The target is an XRE family transcriptional regulator from Alphaproteobacteria: MDLRRTFAANVVKLRAERGISQEELAHLAEINRSYLSDLETGKTYVGLEIMGKIADVLGVEGADLLKKIKPSPKRK

The starting design is a 79-residue minibinder: MSDEEVEKLLYERGELSKAYRNGEDVDFIEINEIYLDIVEEAERRGAKNLDAVFDILDMAFKGKLNEKLVDKLLKVLKQ

A model of the two together, with the target as the first chain:
């Protein structure tokens, strides 16, 4: 399991679904935008504190960001 | 990567994202790989306005891509 890729994809998916820009997510999570960019592109691993901050902004649990991505539930 | 390749990738992301939202058997990881390729190319070119890159990629995911956004991305990548 490639957790860096899974985390990155979950963050991109969730913030895009919520209409949050990368800059806005970095600001709300109080992290460096360059670091968030590295996280979203799978270039680095996320620390537990930062993962928690991102999860809080996105309204999920930190562990949810490490779960395999499923098809979108938003079909009508 | 050429500008033509970037444009093709951006349209591909839009089509895959549309299929994904429609419940078709599309792996979001595949859609995200295109996202990664475009961001990496922007960084390779030293693009100054990465905000615009991320915004356009998000719009492609949401199915809102058009010629003006594609042209904007290519312009941003040239800076």
């Amino acid at each position: 399991m490639d957790l860096r890729r899974t985390f990155a994809a979950n963050v991109v998916k969730l913030r895009a679904e919520r209409g949050i820009s990368q800059e806005e997510l970095a600001h709300l999570a109080e992290i460096n935008r360059s670091y968030l960019s590295d996280l979203e592109t799978g270039k680095t691993y996320v620390g537990l504190e930062i993962m928690g901050k991102i999860a809080d902004v996105l309204g999920v649990e930190g562990a949810d960001l490490l779960k395999k991505i499923k098809p979108s539930p938003k079909r009508k | 990567m050429s500008d033509e390749e970037v444009e093709k990738l951006l349209y591909e992301r839009g089509e895959l994202s549309k299929a994904y939202r429609n419940g078709e058997d599309v792996d979001f990881i595949e859609i995200n790989e295109i996202y990664l390729d475009i961001v990496e190319e922007a960084e390779r070119r030293g693009a100054k306005n990465l905000d615009a890159v991320f915004d356009i990629l998000d719009m492609a995911f949401k199915g809102k891509l058009n010629e003006k956004l594609v042209d904007k991305l290519l312009k941003v990548l040239k800076q």

The site is mostly helical. The binder's second helix lies against the target's Ala9, Val12 and Thr41, while its third helix meets Arg15, Gln22 and Arg33. All structures and binding effects here are computed rather than measured, and may be mistaken.

## Leucine at 54

The binder's Phe54, in helix 3, rests against the target's Gln22. Would you expect leucine in place of Phe54 to destabilise the complex?

Yes, the complex is likely destabilised, so the starting design stays. The variant has no reliable pose to inspect, but leucine may be too small to replace the ring.

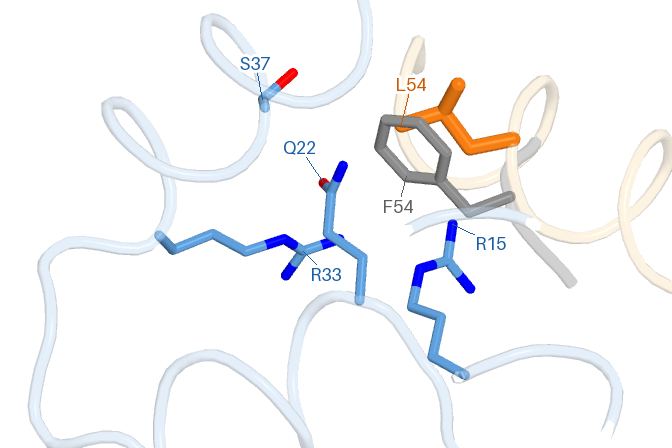
Leucine (orange) in place of Phe54 (gray), with the target's Arg15, Gln22, Arg33 and Ser37 in blue. Only one of the repeated predictions is pictured each time, with dashes for its possible hydrogen bonds; a bond that most other predictions lack is treated as absent in the text.

## Tyrosine at 54

Tyrosine in place of Phe54 adds a hydroxyl to the ring beside the target's Gln22. Is that beneficial, detrimental or neutral?

It is predicted to be strongly beneficial, and this becomes the working design. Tyr54 keeps Gln22 and also reaches the target's Ser37 and Thr41. Its polar tip probably suits these hydroxyl-bearing neighbours, outweighing contacts that helix 2 loses with the target's Ala9 and Arg5.

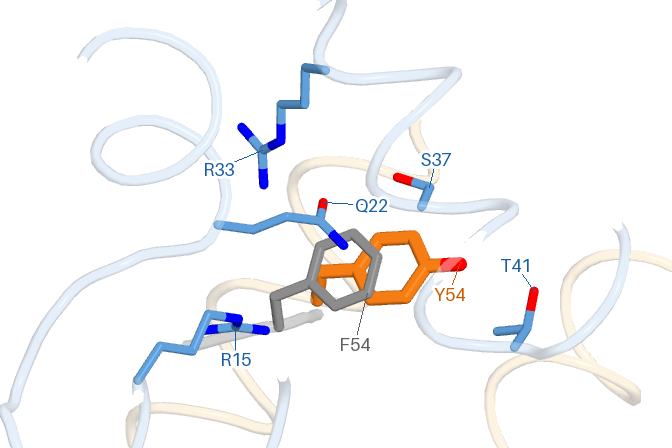
Tyrosine in place of Phe54, with the target's Gln22, Ser37 and Thr41.

## Positions 29, 32, 72 and 78

This variant puts methionine in place of Ile29, tyrosine in place of Asn32, glutamate in place of Lys72 and serine in place of Lys78. Ile29 grazes the target's Ala9 and Ile69, Asn32 grazes Ala9 and Val12, and neither lysine has a lasting contact. How would you characterise the impact on the bound state?

The modelled bound state is stabilised, and all four swaps carry forward. Met29 settles against Ala9 and Ile69. Tyr32 covers the target's Ala8, Ala9 and Val12 and hydrogen-bonds to its Glu40 backbone, while the binder's Glu33 regains a salt bridge to Arg5. Better burial of this nonpolar patch is a plausible cause, though no single swap can take the credit.

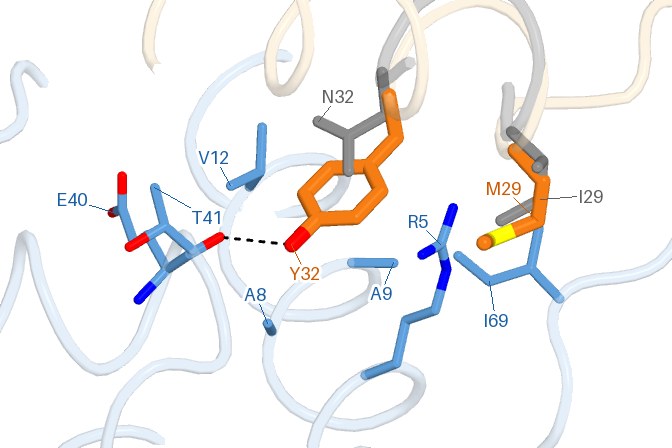
Tyrosine in place of Asn32 and methionine in place of Ile29, with the target's Ala8, Ala9, Val12, Glu40 and Ile69.

## Tyrosine at 25

Asp25, in a binder loop, touches the target's Pro71. True or false: with tyrosine in place of Asp25, the variant binds less tightly than the working design?

False; predicted binding is roughly equal, and Asp25 stays. The tyrosine lies along the target's Ser72 through Arg75, and the binder's Asp27 picks up Pro71. This end of the target may be too mobile to reward extra contact.

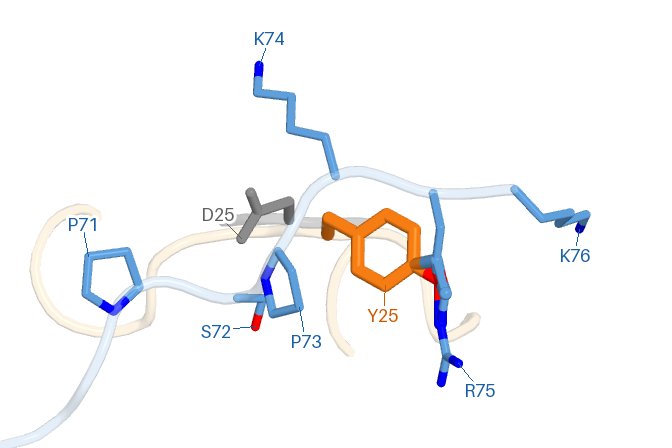
Tyrosine in place of Asp25, with the target's Pro71 through Lys76.

## Asparagine at 62

Lys62, in helix 3, leans on the target's Gly19. Does asparagine in place of Lys62 improve binding?

No; computed binding is neither better nor worse, and lysine remains. Asparagine gives up the contact, suggesting that it contributes little.

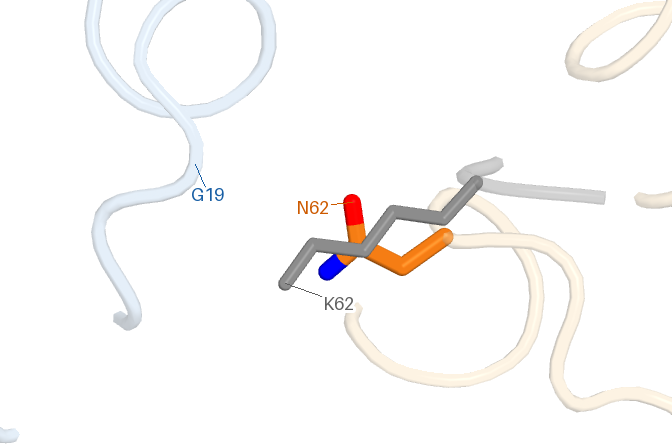
Asparagine in place of Lys62, with the target's Gly19.

## Positions 13 and 67

Neither Arg13 nor Glu67 of the binder holds steady contact with the target. Would you expect phenylalanine in place of Arg13, plus lysine in place of Glu67, to destabilise the complex?

No, the complex is likely stabilised, and both swaps join the working design. Neither new residue engages the target. Elsewhere, Tyr54 loses the target's Thr41, and the binder's Asp55 approaches the target's similarly charged Glu23. These contacts do not explain the gain.

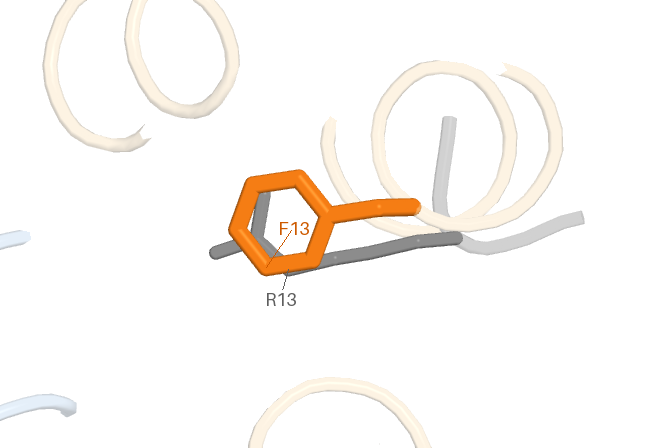
Phenylalanine in place of Arg13, with no target residue near enough to draw.

## Positions 8 and 33

The binder's Lys8 has no regular partner, while Glu33 pairs with the target's Arg5. Would you call arginine in place of Lys8, with aspartate in place of Glu33, beneficial, detrimental or neutral?

The prediction is neutral, and neither is kept. Both swaps preserve charge, and the shorter aspartate still reaches Arg5, which probably explains the tolerance.

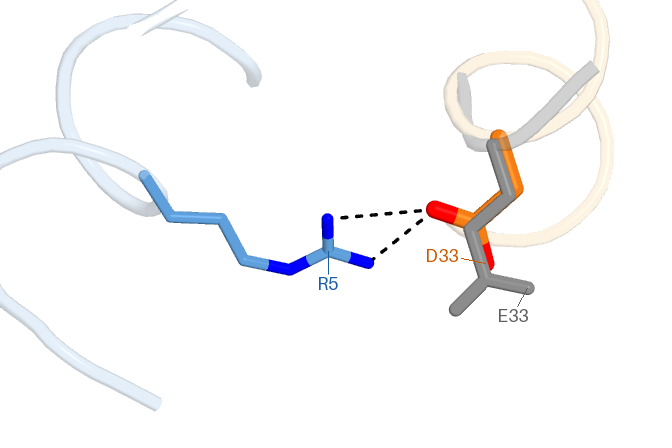
Aspartate in place of Glu33, with the target's Arg5.

## Threonine at 58

Asp58, in helix 3, forms a salt bridge with the target's Arg15, touches Ser21 and hydrogen-bonds to the Gln22 backbone. What does threonine in place of Asp58 do to the bound state?

The modelled bound state is destabilised, so aspartate stays. Threonine manages only a hydrogen bond to Arg15. A carboxylate seems better able to satisfy both the positive charge and the nearby backbone.

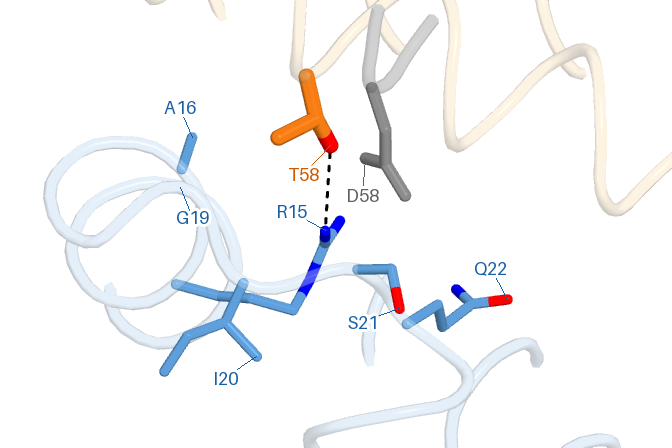
Threonine in place of Asp58, with the target's Arg15, Ser21 and Gln22.

## Positions 20 and 32

Tyr20, in helix 1, touches and hydrogen-bonds to the target's Glu17, while Tyr32 covers the nonpolar patch. True or false: glutamate in place of Tyr20, with arginine in place of Tyr32, loosens binding?

True, predicted binding is far weaker, and both are dropped. No dependable pose emerges. Glutamate might repel Glu17, and arginine might fit poorly on a nonpolar surface, but their effects cannot be separated.

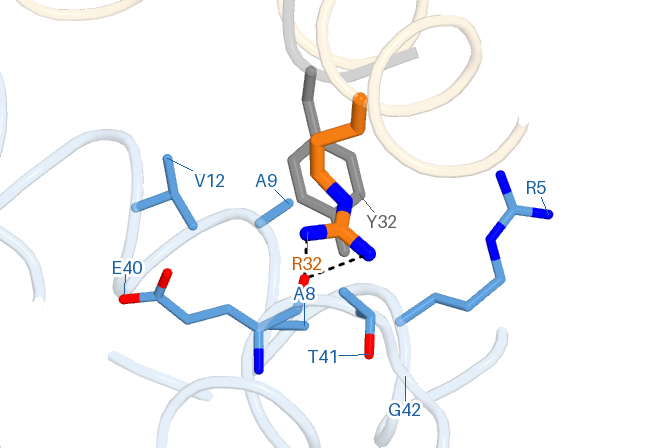
Arginine in place of Tyr32, with the target's Arg5, Ala8, Ala9, Val12 and Glu40.

## Positions 26, 28, 32 and 33

Now tryptophan goes in place of each of Val26, Phe28 and Tyr32, and tyrosine in place of Glu33. On the target, Val26 brushes Pro71, Phe28 meets Val12 and Lys13, Tyr32 covers the patch, and Glu33 pairs with Arg5. Is this variant an improvement?

No, it is a predicted regression and is set aside. The tryptophans all touch more of the target, and Trp32 keeps the bond to the Glu40 backbone, but Tyr33 only skims Arg5. The lost salt bridge or the added bulk may outweigh the new packing.

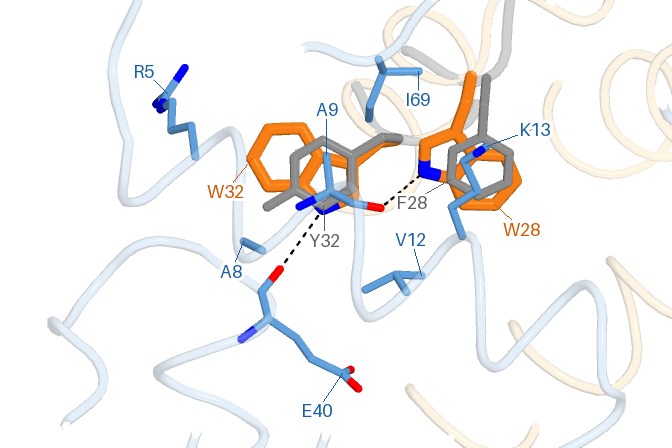
Tryptophans in place of Tyr32 and Phe28, with the target's Arg5, Ala9, Val12, Lys13 and Glu40.

## Histidine at 28

Phe28, in helix 2, lies against the target's Val12 and Lys13. Would you expect histidine in place of Phe28 to destabilise the complex?

Yes, the complex is likely much less stable, so Phe28 remains. Histidine keeps Lys13 but loses Val12. Its smaller, more polar ring is probably a poor cover for valine.

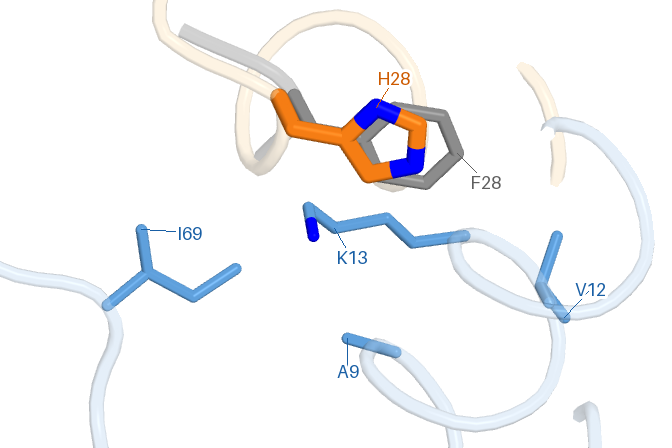
Histidine in place of Phe28, with the target's Ala9, Val12, Lys13 and Ile69.

## Positions 32 and 54

Tyr32 bonds to the target's Glu40 backbone, and Tyr54 rests on its Gln22 and Ser37. Is phenylalanine in place of Tyr32, with leucine in place of Tyr54, beneficial, detrimental or neutral?

The pair is predicted to be highly detrimental, and both tyrosines stay. Phe32 covers the patch but lacks the hydrogen bond, Leu54 scarcely reaches its neighbours, and the binder's Tyr35 loses its bond to the target's Arg15. Leucine also fares poorly at 54 in the starting design, so the missing hydroxyl at 32 need not be the cause.

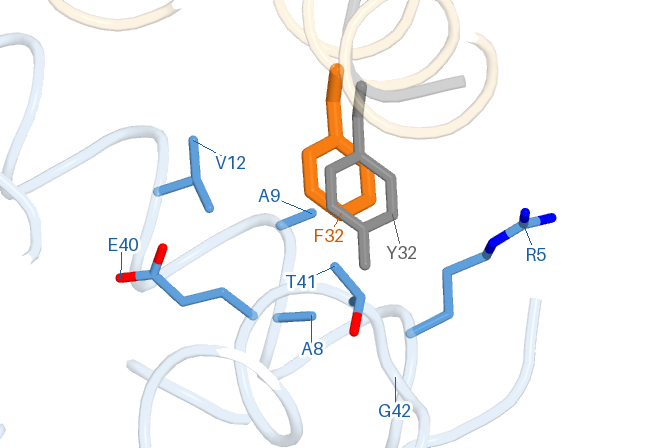
Phenylalanine in place of Tyr32, with the target's Ala8, Ala9, Val12 and Glu40.

## Positions 20, 29, 51 and 61

This variant has aspartate in place of Tyr20, phenylalanine in place of Met29, glutamate in place of Asp51 and arginine in place of Phe61. On the target, Tyr20 meets Glu17, Met29 meets Ala9 and Ile69, Asp51 pairs with Arg33, and Phe61 covers Val12 and Ala16. How does the bound state respond?

The modelled bound state is greatly destabilised, and nothing is kept. The binder shifts: Phe29 lands on the target's Met51, Gly62 and Ala63, Glu51 on its Arg4, and Arg61 on its Leu3, while Asp20 has no steady partner. Putting charge where two aromatic rings sat may disfavour the original pose.

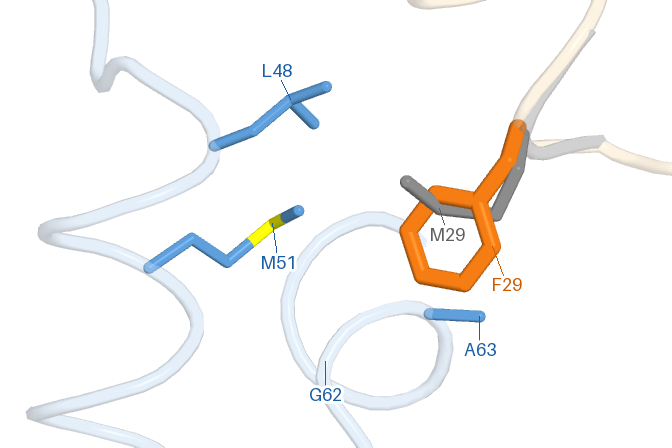
Phenylalanine in place of Met29, with the old binder laid onto the new pose beside the target's Leu48, Met51, Gly62 and Ala63.

## Tyrosine at 29

Met29 sits against the target's Ala9 and Ile69. True or false: tyrosine in place of Met29 weakens binding?

False; computed binding is about equal, and methionine stays. Tyrosine touches the target's Ala9 and Lys68 and hydrogen-bonds to Asn10 and the Ile69 backbone. Those bonds may merely repay the cost of displacing water.

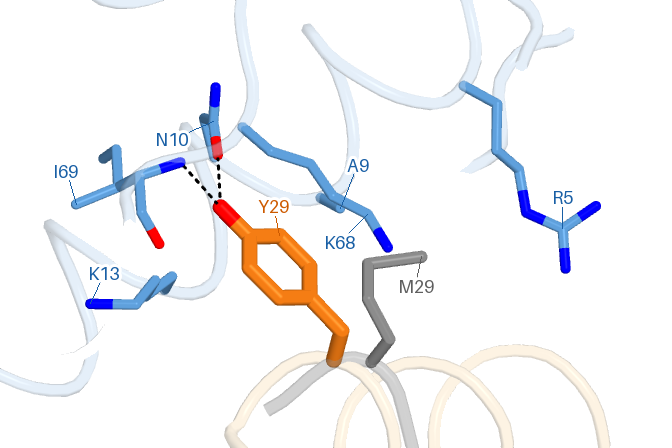
Tyrosine in place of Met29, with the target's Ala9, Asn10, Lys68 and Ile69.

## Positions 27, 28, 39 and 54

Consider glycine in place of Asp27, methionine in place of Phe28, leucine in place of Val39 and threonine in place of Tyr54. On the target, Asp27 touches Pro71, Phe28 meets Val12 and Lys13, Val39 grazes Thr41, and Tyr54 meets Gln22 and Ser37. Does binding improve?

No, the prediction is a large regression, and the variant is discarded. With no trustworthy pose the cause is uncertain, though losing both rings is a reasonable suspect.

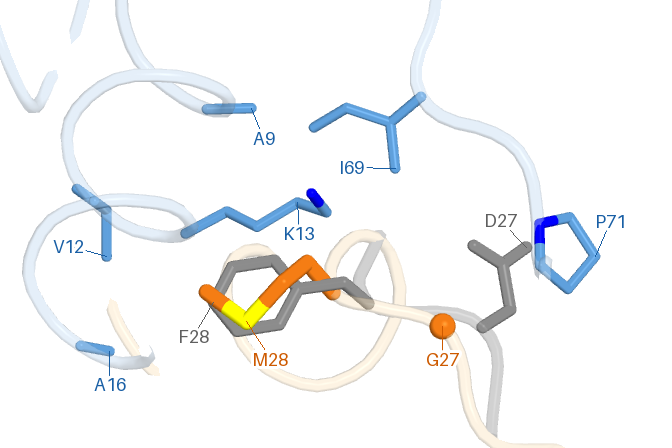
Methionine in place of Phe28 and glycine in place of Asp27, laid onto the earlier pose beside the target's Val12, Lys13 and Pro71.

## Positions 50 and 66

The binder's Leu50, in helix 3, and Asn66, in a loop, have no persistent target contacts. Would you expect methionine in place of Leu50, with leucine in place of Asn66, to destabilise the complex?

No, stability likely stays the same, and neither is adopted. The new residues also leave the target alone, presumably why little changes.

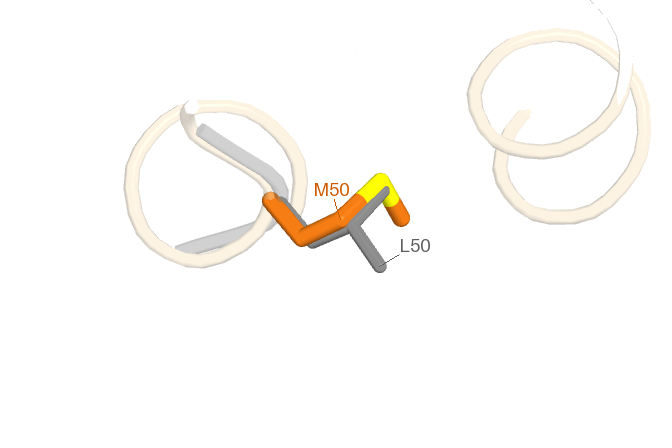
Methionine in place of Leu50, with no target residue near enough to draw.

## Lysine at 20

Tyr20 hydrogen-bonds to the target's Glu17. Which word fits lysine in place of Tyr20: beneficial, detrimental or neutral?

The predicted effect is neutral, so tyrosine remains. Lysine only brushes Glu17. Either the tyrosine contact matters little, or attraction between opposite charges makes up for it.

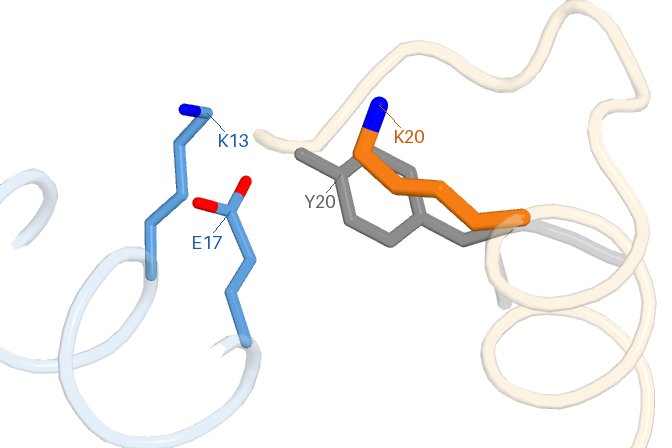
Lysine in place of Tyr20, with the target's Lys13 and Glu17.

## What this target wants

The best design, predicted to bind far better than the start, carries Phe13, Met29, Tyr32, Tyr54, Lys67, Glu72 and Ser78: MSDEEVEKLLYEFGELSKAYRNGEDVDFMEIYEIYLDIVEEAERRGAKNLDAVYDILDMAFKGKLNKKLVDELLKVLSQ

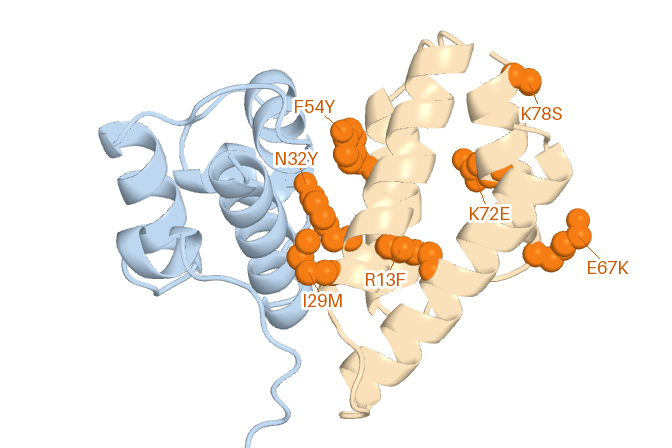
The final complex, with the target pale blue, the binder pale orange and side chains that differ from the start as orange spheres.

The predictions favor nonpolar cover for the target's Ala8, Ala9 and Val12, supplied by the binder's Phe28, Tyr32 and methionine or tyrosine at 29. At 54, against the target's Gln22 and Ser37, they prefer tyrosine to phenylalanine, and phenylalanine to leucine.

They also favor aspartate at 58, facing the target's Arg15. The binder's Glu33, Glu43 and Asp51 pair with other positive charges, and Tyr35 and Phe61 add cover for Val12, though none of these is tested alone.

The predictions argue against histidine at 28, leucine at 54 and threonine at 58. Less directly, they discourage combining an acid at 20 with arginine at 32 or 61. Bulkier rings that merely add contacts bring no assured gain.